# Replacements in a minibinder against acylphosphatase

The target is an acylphosphatase from Planctomycetota, an enzyme that hydrolyses acyl phosphates. The site spans helices, neighbouring loops and part of a sheet.

Target sequence: MKQQRIVYFSGTVQGVGFRFTACRAAAGFDVTGCVRNLPDGRVHCLIEGQGDQIDAFLEELERRMRGYIRHTTQQTAPPSGRWESFDVAY

Starting binder, 87 residues: SGINFEELQALAFRVVAAVEERTGRELDSPSVDFIFAAADLLANGGENPRIRRKILAYLRGLERGLAAKGIDYRLIAEEVRRLVRAR

Structure prediction before any mutation:
Amino acid sequence: MKQQRIVYFSGTVQGVGFRFTACRAAAGFDVTGCVRNLPDGRVHCLIEGQGDQIDAFLEELERRMRGYIRHTTQQTAPPSGRWESFDVAY
Amino acid sequence: SGINFEELQALAFRVVAAVEERTGRELDSPSVDFIFAAADLLANGGENPRIRRKILAYLRGLERGLAAKGIDYRLIAEEVRRLVRAR
């Protein structure tokens, strides 16, 4: 069953290639959505797809960004169906 | 053939340091993203045409944004090419 995952990353997460890394990692999984820098210094990810694909994507992203992420929060929501790819948002 | 993510990350930060030394300016987040994307394309980008197209489109968007801010992304690209080649 498809879902939406709303994820916030805190830490030294801006200025370190996080958005590129998220987009590049997403290419290996059946997920859509976006990644953006927030004015408060966090990174926001909105991901849609099957739960196991979202979990695998997040596991890979967190592995790549190990040492930069201090804290992660997640929430699940119904999917919007509005995303056709995974891209940077502004 | 290519490089893994840990190698890419190390290479990208070497390029960041080289550009900052050459320009005397701290790079902003879009400039660092540009370095990662350009380095990945040059080191890994010959294997999958769909992924290559996506990285190129991402780079073109970053180039437009950097140019609009007056940032010399060609100098950054030059340093990426130099350090990828030297590895």

All structures and outcomes here are computed predictions, untested by experiment. Each mutant is built from and compared with the reference, the best design so far. Target residues are labelled as such; all others belong to the binder.

## Phe5Ser, Glu6Trp, Phe36Leu

Q: Quick check on these replacements: predicted gain, loss, or wash?

A: A large loss. In the reference, helix 1 rests Phe5 against target Thr21 and Arg64 and pairs Glu6 with target Arg63, while Phe36 in helix 2 covers target Val16, Gly17 and Phe20. The mutant cannot be placed reliably, possibly because both phenyl rings are gone.

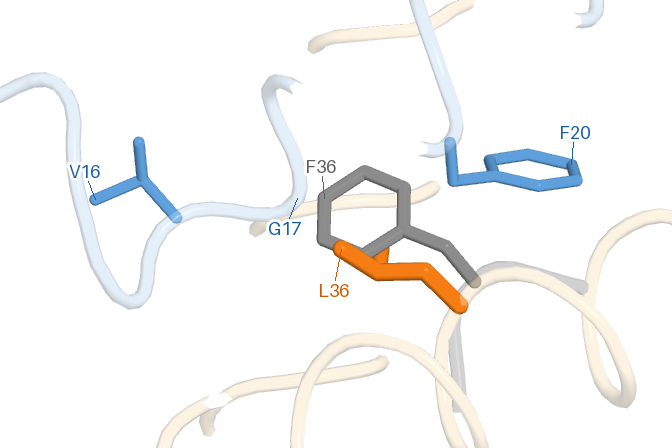
Phe36Leu, with the old side chain gray, the new one orange, and target Val16, Gly17 and Phe20 blue. The close-ups each come from a single predicted structure, whose polar contacts are dashed; a bond that most other predictions lack is treated as absent in the text.

## Gly61Arg, Gly65Ile

Q: What happens to predicted binding with Gly61Arg and Gly65Ile?

A: It improves, and this mutant becomes the reference. Neither helix 3 glycine holds a steady target contact. Arg61 now hydrogen-bonds to the backbone of target Val88, and both new side chains lie against target Tyr90. Their added reach probably helps, though neither is tested alone.

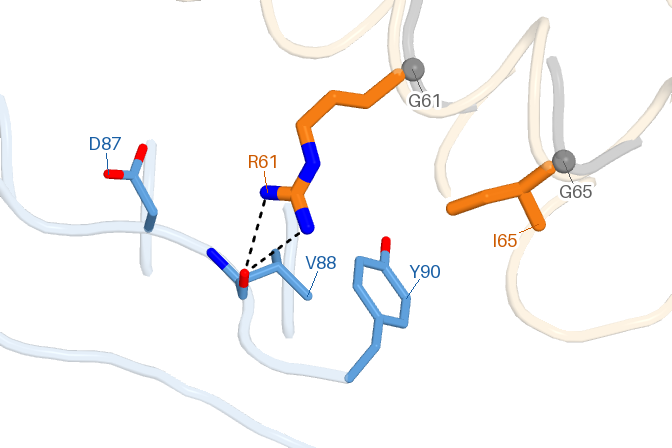
Gly61Arg and Gly65Ile with target Asp87, Val88 and Tyr90.

## Phe13Glu, Ala37Ser

Q: Would this pair be a gain or a loss for predicted binding?

A: A large loss. Phe13 in helix 1 packs against target Val16 and Tyr68; Glu13 instead hydrogen-bonds to that tyrosine, as does Gln9. Ser37 in helix 2 keeps alanine's contact with target Phe20. Polar bonds seem a poor exchange for nonpolar packing here.

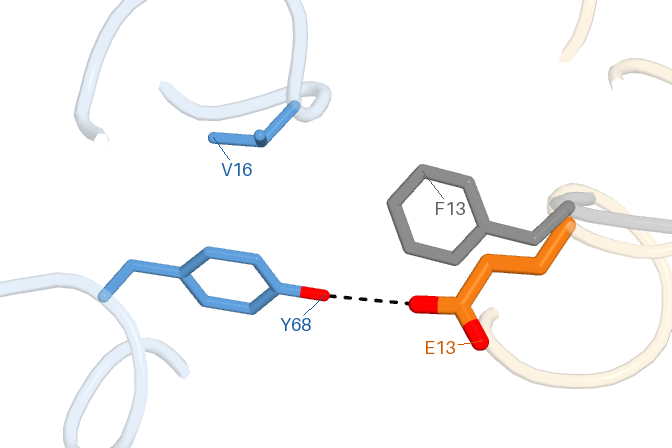
Phe13Glu with target Val16 and Tyr68.

## Phe5Glu, Ser29Lys, Val32Tyr

Q: If only these replacements differed from the reference, would predicted binding stay the same?

A: No, it would fall sharply, with no dependable pose. The reference's helix 2 bonds Ser29 to the backbone of target Gly15 and sets Val32 against target Gly15 and Val16. Disturbing these loop contacts may hurt, as may replacing the ring of Phe5 with a charge.

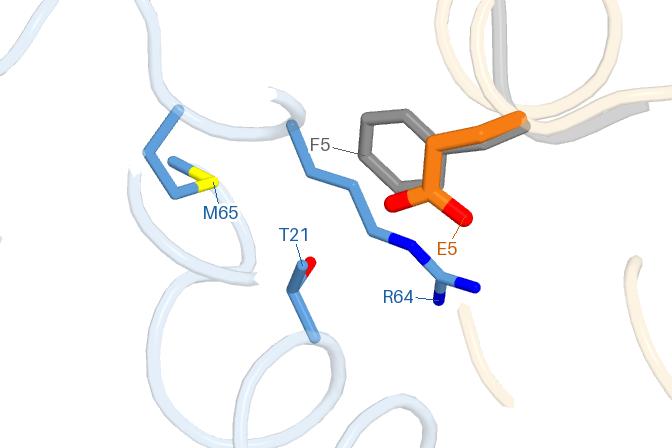
Phe5Glu, overlaid on the reference pose, with target Thr21, Arg64 and Met65.

## Phe5Asp, Phe13Tyr, Lys54Met

Q: Consider these replacements. Do they raise, lower, or preserve predicted binding?

A: They lower it greatly. Asp5 trades packing for a salt bridge with target Arg64, and Tyr13 trades it for a hydrogen bond to the backbone of target Gly15. In helix 3, Met54 loses lysine's bond to the backbone of target Phe86 but touches target Cys23, Arg24 and Ala27. The new contacts apparently cannot repay those lost.

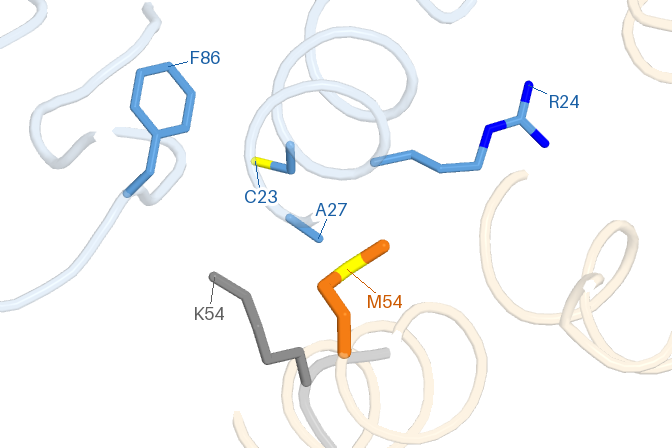
Lys54Met with target Cys23, Arg24, Ala27 and Phe86.

## Ile55Phe, Tyr58Arg

Q: Quick check on Ile55Phe with Tyr58Arg: predicted gain, loss, or wash?

A: A large loss. In helix 3, Ile55 only grazes target Arg24, whereas Phe55 presses on target Cys23 and Arg24. Arg58 reaches target Cys23 and Asp87 but gives up tyrosine's packing on target Phe20 and Val88. Glu6, Ser29 and Ile51 also lose contacts, suggesting wider disruption.

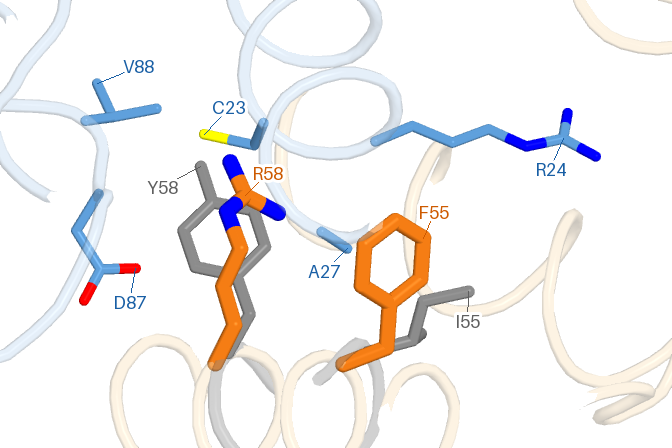
Tyr58Arg and Ile55Phe near target Cys23, Arg24 and Asp87, with the old binder overlaid on the new pose.

## Val32Ala, Arg50Lys

Q: What happens to modelled binding with Val32Ala and Arg50Lys?

A: It gets much weaker, and the placement becomes uncertain. Alanine offers less surface than Val32 to target Gly15 and Val16. In helix 3, lysine may not reproduce the hydrogen bond from Arg50 to the backbone of target Ala27.

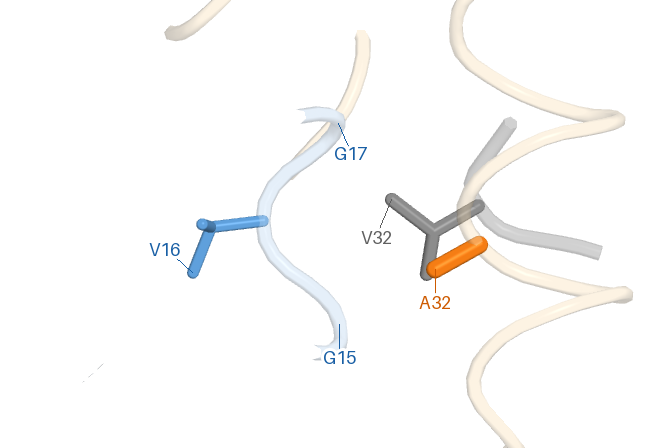
Val32Ala with target Gly15, Val16 and Gly17.

## Phe36Trp, Asp40Ile, Arg61Trp

Q: Would these replacements be a predicted gain or loss?

A: A large loss, with no trustworthy pose. Isoleucine cannot form the salt bridge that Asp40 in helix 2 makes with target Arg24. The tryptophans may crowd Phe36's spot beside target Gly17 and forfeit Arg61's bond to target Val88.

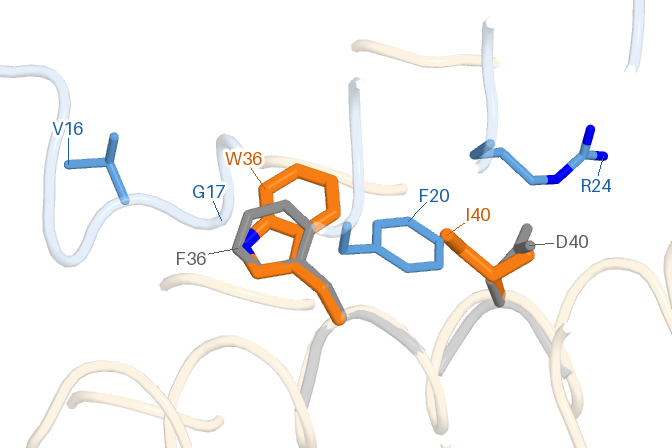
Phe36Trp and Asp40Ile, overlaid on the reference pose, with target Val16, Gly17, Phe20 and Arg24.

## Ser29Trp, Ala37Met

Q: With only these differences, would predicted binding stay the same?

A: No, it would drop steeply. Trp29 exchanges serine's bond to target Gly15 for packing on target Arg19 and Tyr90, while Met37 stays on target Phe20. The binder shifts, separating Phe5 from target Arg64 and Glu6 from target Arg63. Methionine may need more room than alanine's place allows.

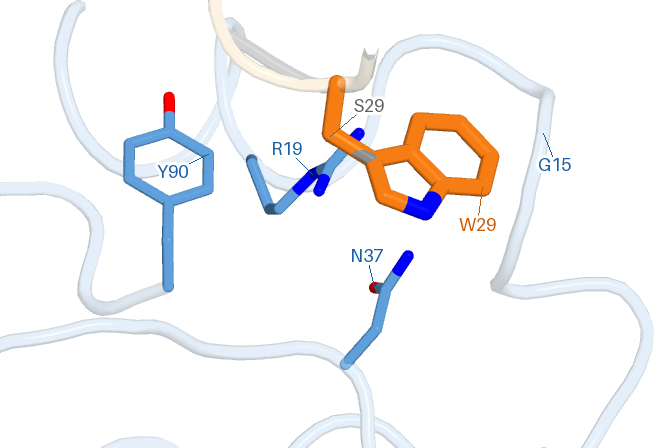
Ser29Trp near target Gly15, Arg19 and Tyr90, with the old binder overlaid on the new pose.

## Phe13Met, Arg50Gly

Q: Consider this pair. Does it raise, lower, or preserve computed binding?

A: It lowers it greatly. Neither new residue keeps a steady contact, so Phe13's packing and Arg50's bond to target Ala27 both disappear. Leu8 in helix 1 also leaves target Phe20. Either replacement could be responsible.

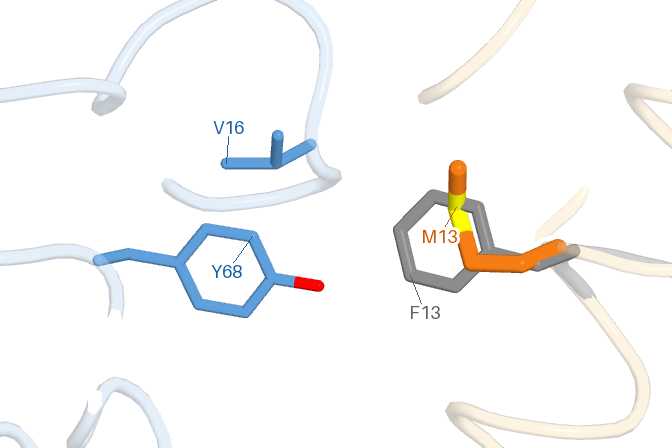
Phe13Met with target Val16 and Tyr68.

## Phe5Ser, Glu6Lys, Asp33Glu

Q: Quick check on this trio: predicted gain, loss, or wash?

A: A large loss, without a reliable pose to explain it. Ser5 lacks the packing ring, Lys6 could repel target Arg63, and the longer Glu33 in helix 2 may misalign aspartate's salt bridge with target Arg19.

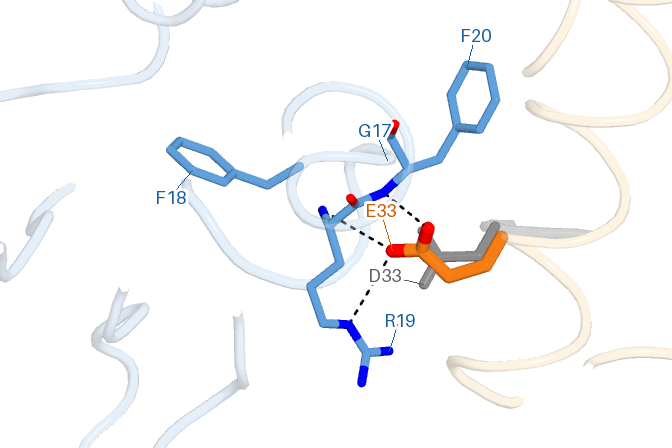
Asp33Glu with target Gly17, Phe18, Arg19 and Phe20.

## Phe5Tyr, Ser29Pro, Asp33Gly

Q: What happens to predicted binding with these replacements?

A: It weakens greatly, and the binder sits differently. Tyr5 moves to target Asp87, Pro29 moves to target Met65 and Tyr68, and Gly33 merely brushes target Gly17 and Phe20. Losing the salt bridge to target Arg19 may help unseat the original arrangement.

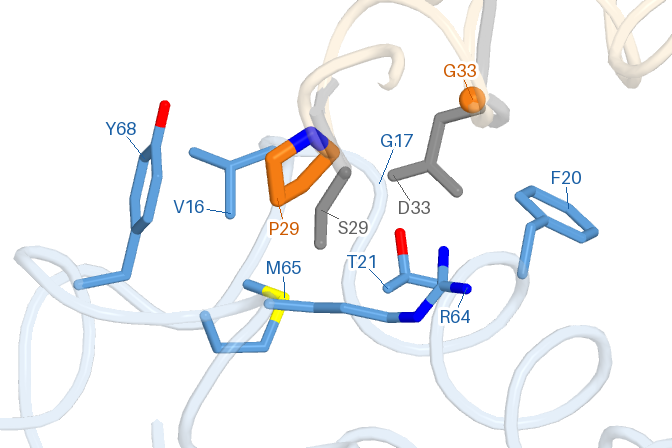
Ser29Pro and Asp33Gly near target Gly17, Phe20, Met65 and Tyr68, with the old binder overlaid on the new pose.

## Phe36Gln, Arg50Val

Q: Would this pair be a gain or a loss for modelled binding?

A: A large loss, and no convincing complex emerges. Polar glutamine probably suits target Val16 and Phe20 less well than phenylalanine, and valine's side chain cannot hydrogen-bond to target Ala27.

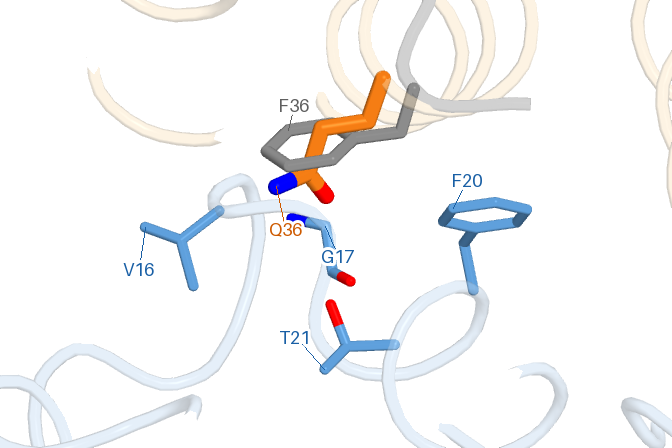
Phe36Gln with target Val16, Gly17, Phe20 and Thr21.

## Ser29Tyr, Ala37Asp, Ile51Val

Q: With only these differences, would predicted binding hold steady?

A: No, it would decrease sharply, leaving the pose unresolved. Asp37 may bury a charge where alanine meets target Phe20. Ser29's hydrogen bond is also at risk, as is the helix 3 packing of Ile51 on target Arg24 and Ala27.

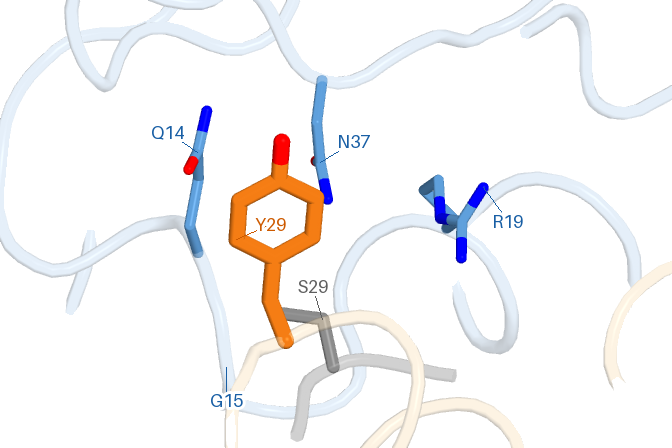
Ser29Tyr with target Gln14, Gly15, Arg19 and Asn37.

## Ser29Trp, Pro30Asp, Tyr58Leu

Q: Consider this trio. Does it raise, lower, or preserve predicted binding?

A: It raises it, and this mutant becomes the reference. Trp29 replaces serine's bond with packing on target Gln14 and Gly15, while its own backbone hydrogen-bonds to target Arg19. Pro30 only skims that arginine; Asp30 forms a salt bridge with it and also packs against and hydrogen-bonds to target Tyr90. Leu58 keeps target Phe20 and swaps target Val88 for target Cys23.

Ile55 now reaches target Phe20, while Glu6 and Val32 lose their contacts. Since Ser29Trp also appears in a much poorer mutant, its effect may depend on its companions.

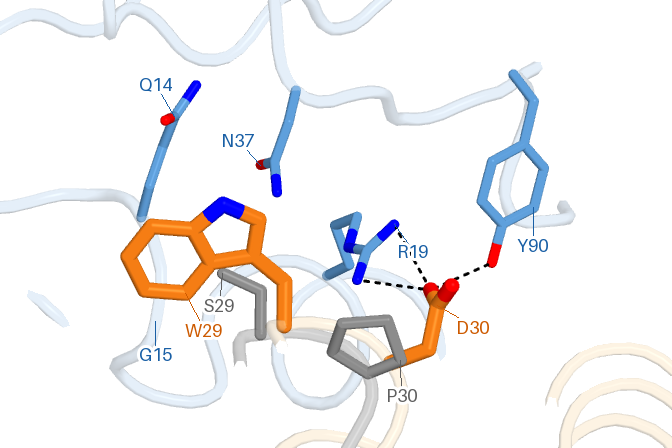
Ser29Trp and Pro30Asp with target Gln14, Gly15, Arg19 and Tyr90.

## Ile55Phe, Leu58Arg

Q: Quick check on Ile55Phe with Leu58Arg: predicted gain, loss, or wash?

A: A large loss, with no credible placement. Ile55 and Leu58 both touch target Phe20 in the reference, and extra bulk or charge may fit poorly there. Phe55 and Arg58 again arrive together, so their effects cannot be separated.

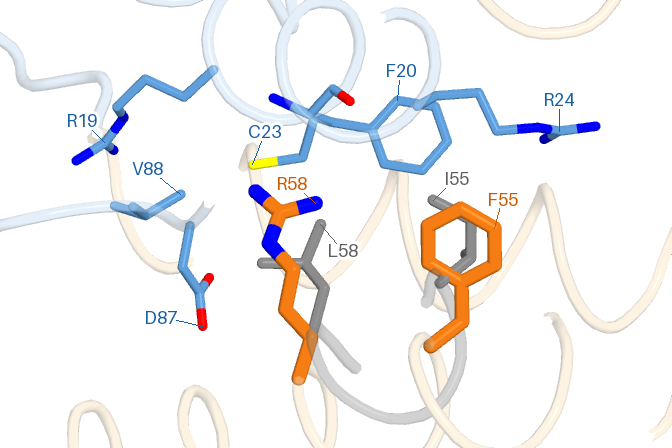
Leu58Arg and Ile55Phe with target Phe20, Cys23, Arg24 and Asp87.

## Asp30Ile, Leu58Pro

Q: What happens to predicted binding with Asp30Ile and Leu58Pro?

A: It becomes far weaker, and the pose is in doubt. Ile30 cannot make aspartate's polar bonds to target Arg19 and Tyr90, and proline may distort helix 3 where Leu58 meets target Phe20 and Cys23.

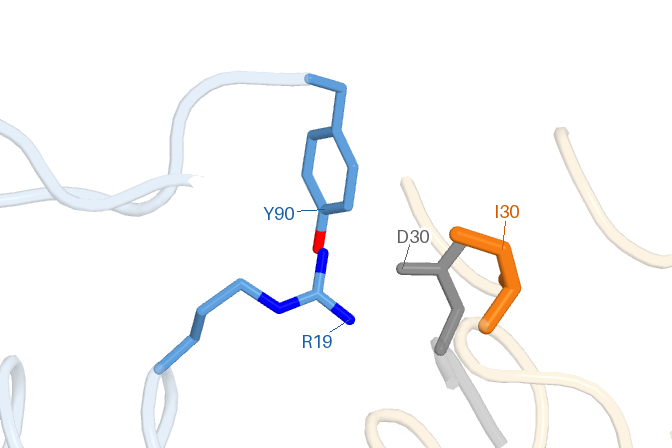
Asp30Ile with target Arg19 and Tyr90.

## The final design and what the target favors

The best design carries Ser29Trp, Pro30Asp, Tyr58Leu, Gly61Arg and Gly65Ile. It is predicted to be far better than the start, with a confidently modelled interface.

Final binder: SGINFEELQALAFRVVAAVEERTGRELDWDSVDFIFAAADLLANGGENPRIRRKILALLRRLERILAAKGIDYRLIAEEVRRLVRAR

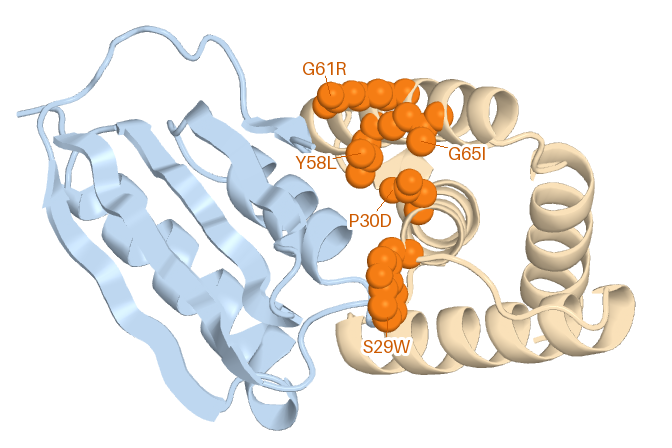
The final complex, with the target pale blue, the binder pale orange and side chains that differ from the start as orange spheres.

Because every mutant combines replacements, preferences at single positions are inferences. The predictions favor a nonpolar cluster around target Phe20, built from Leu8, aromatic Phe36, small Ala37, Ile55 and Leu58. They also favor phenyl rings in helix 1, with Phe5 against target Thr21, Arg64 and Met65, and Phe13 against target Val16.

Around this core, they favor acids facing arginines: Asp30 and Asp33 at target Arg19, and Asp40 at target Arg24. Long hydrogen-bond donors, Arg50 and Arg61, reach the target backbone, while Trp29 and Ile65 extend the packing to target Gln14 and Tyr90 respectively.

The predictions disfavor combinations that replace the interface phenylalanines, enlarge or add polarity to Ala37, remove the bridging aspartates or Arg50, or put arginine or proline at binder position 58.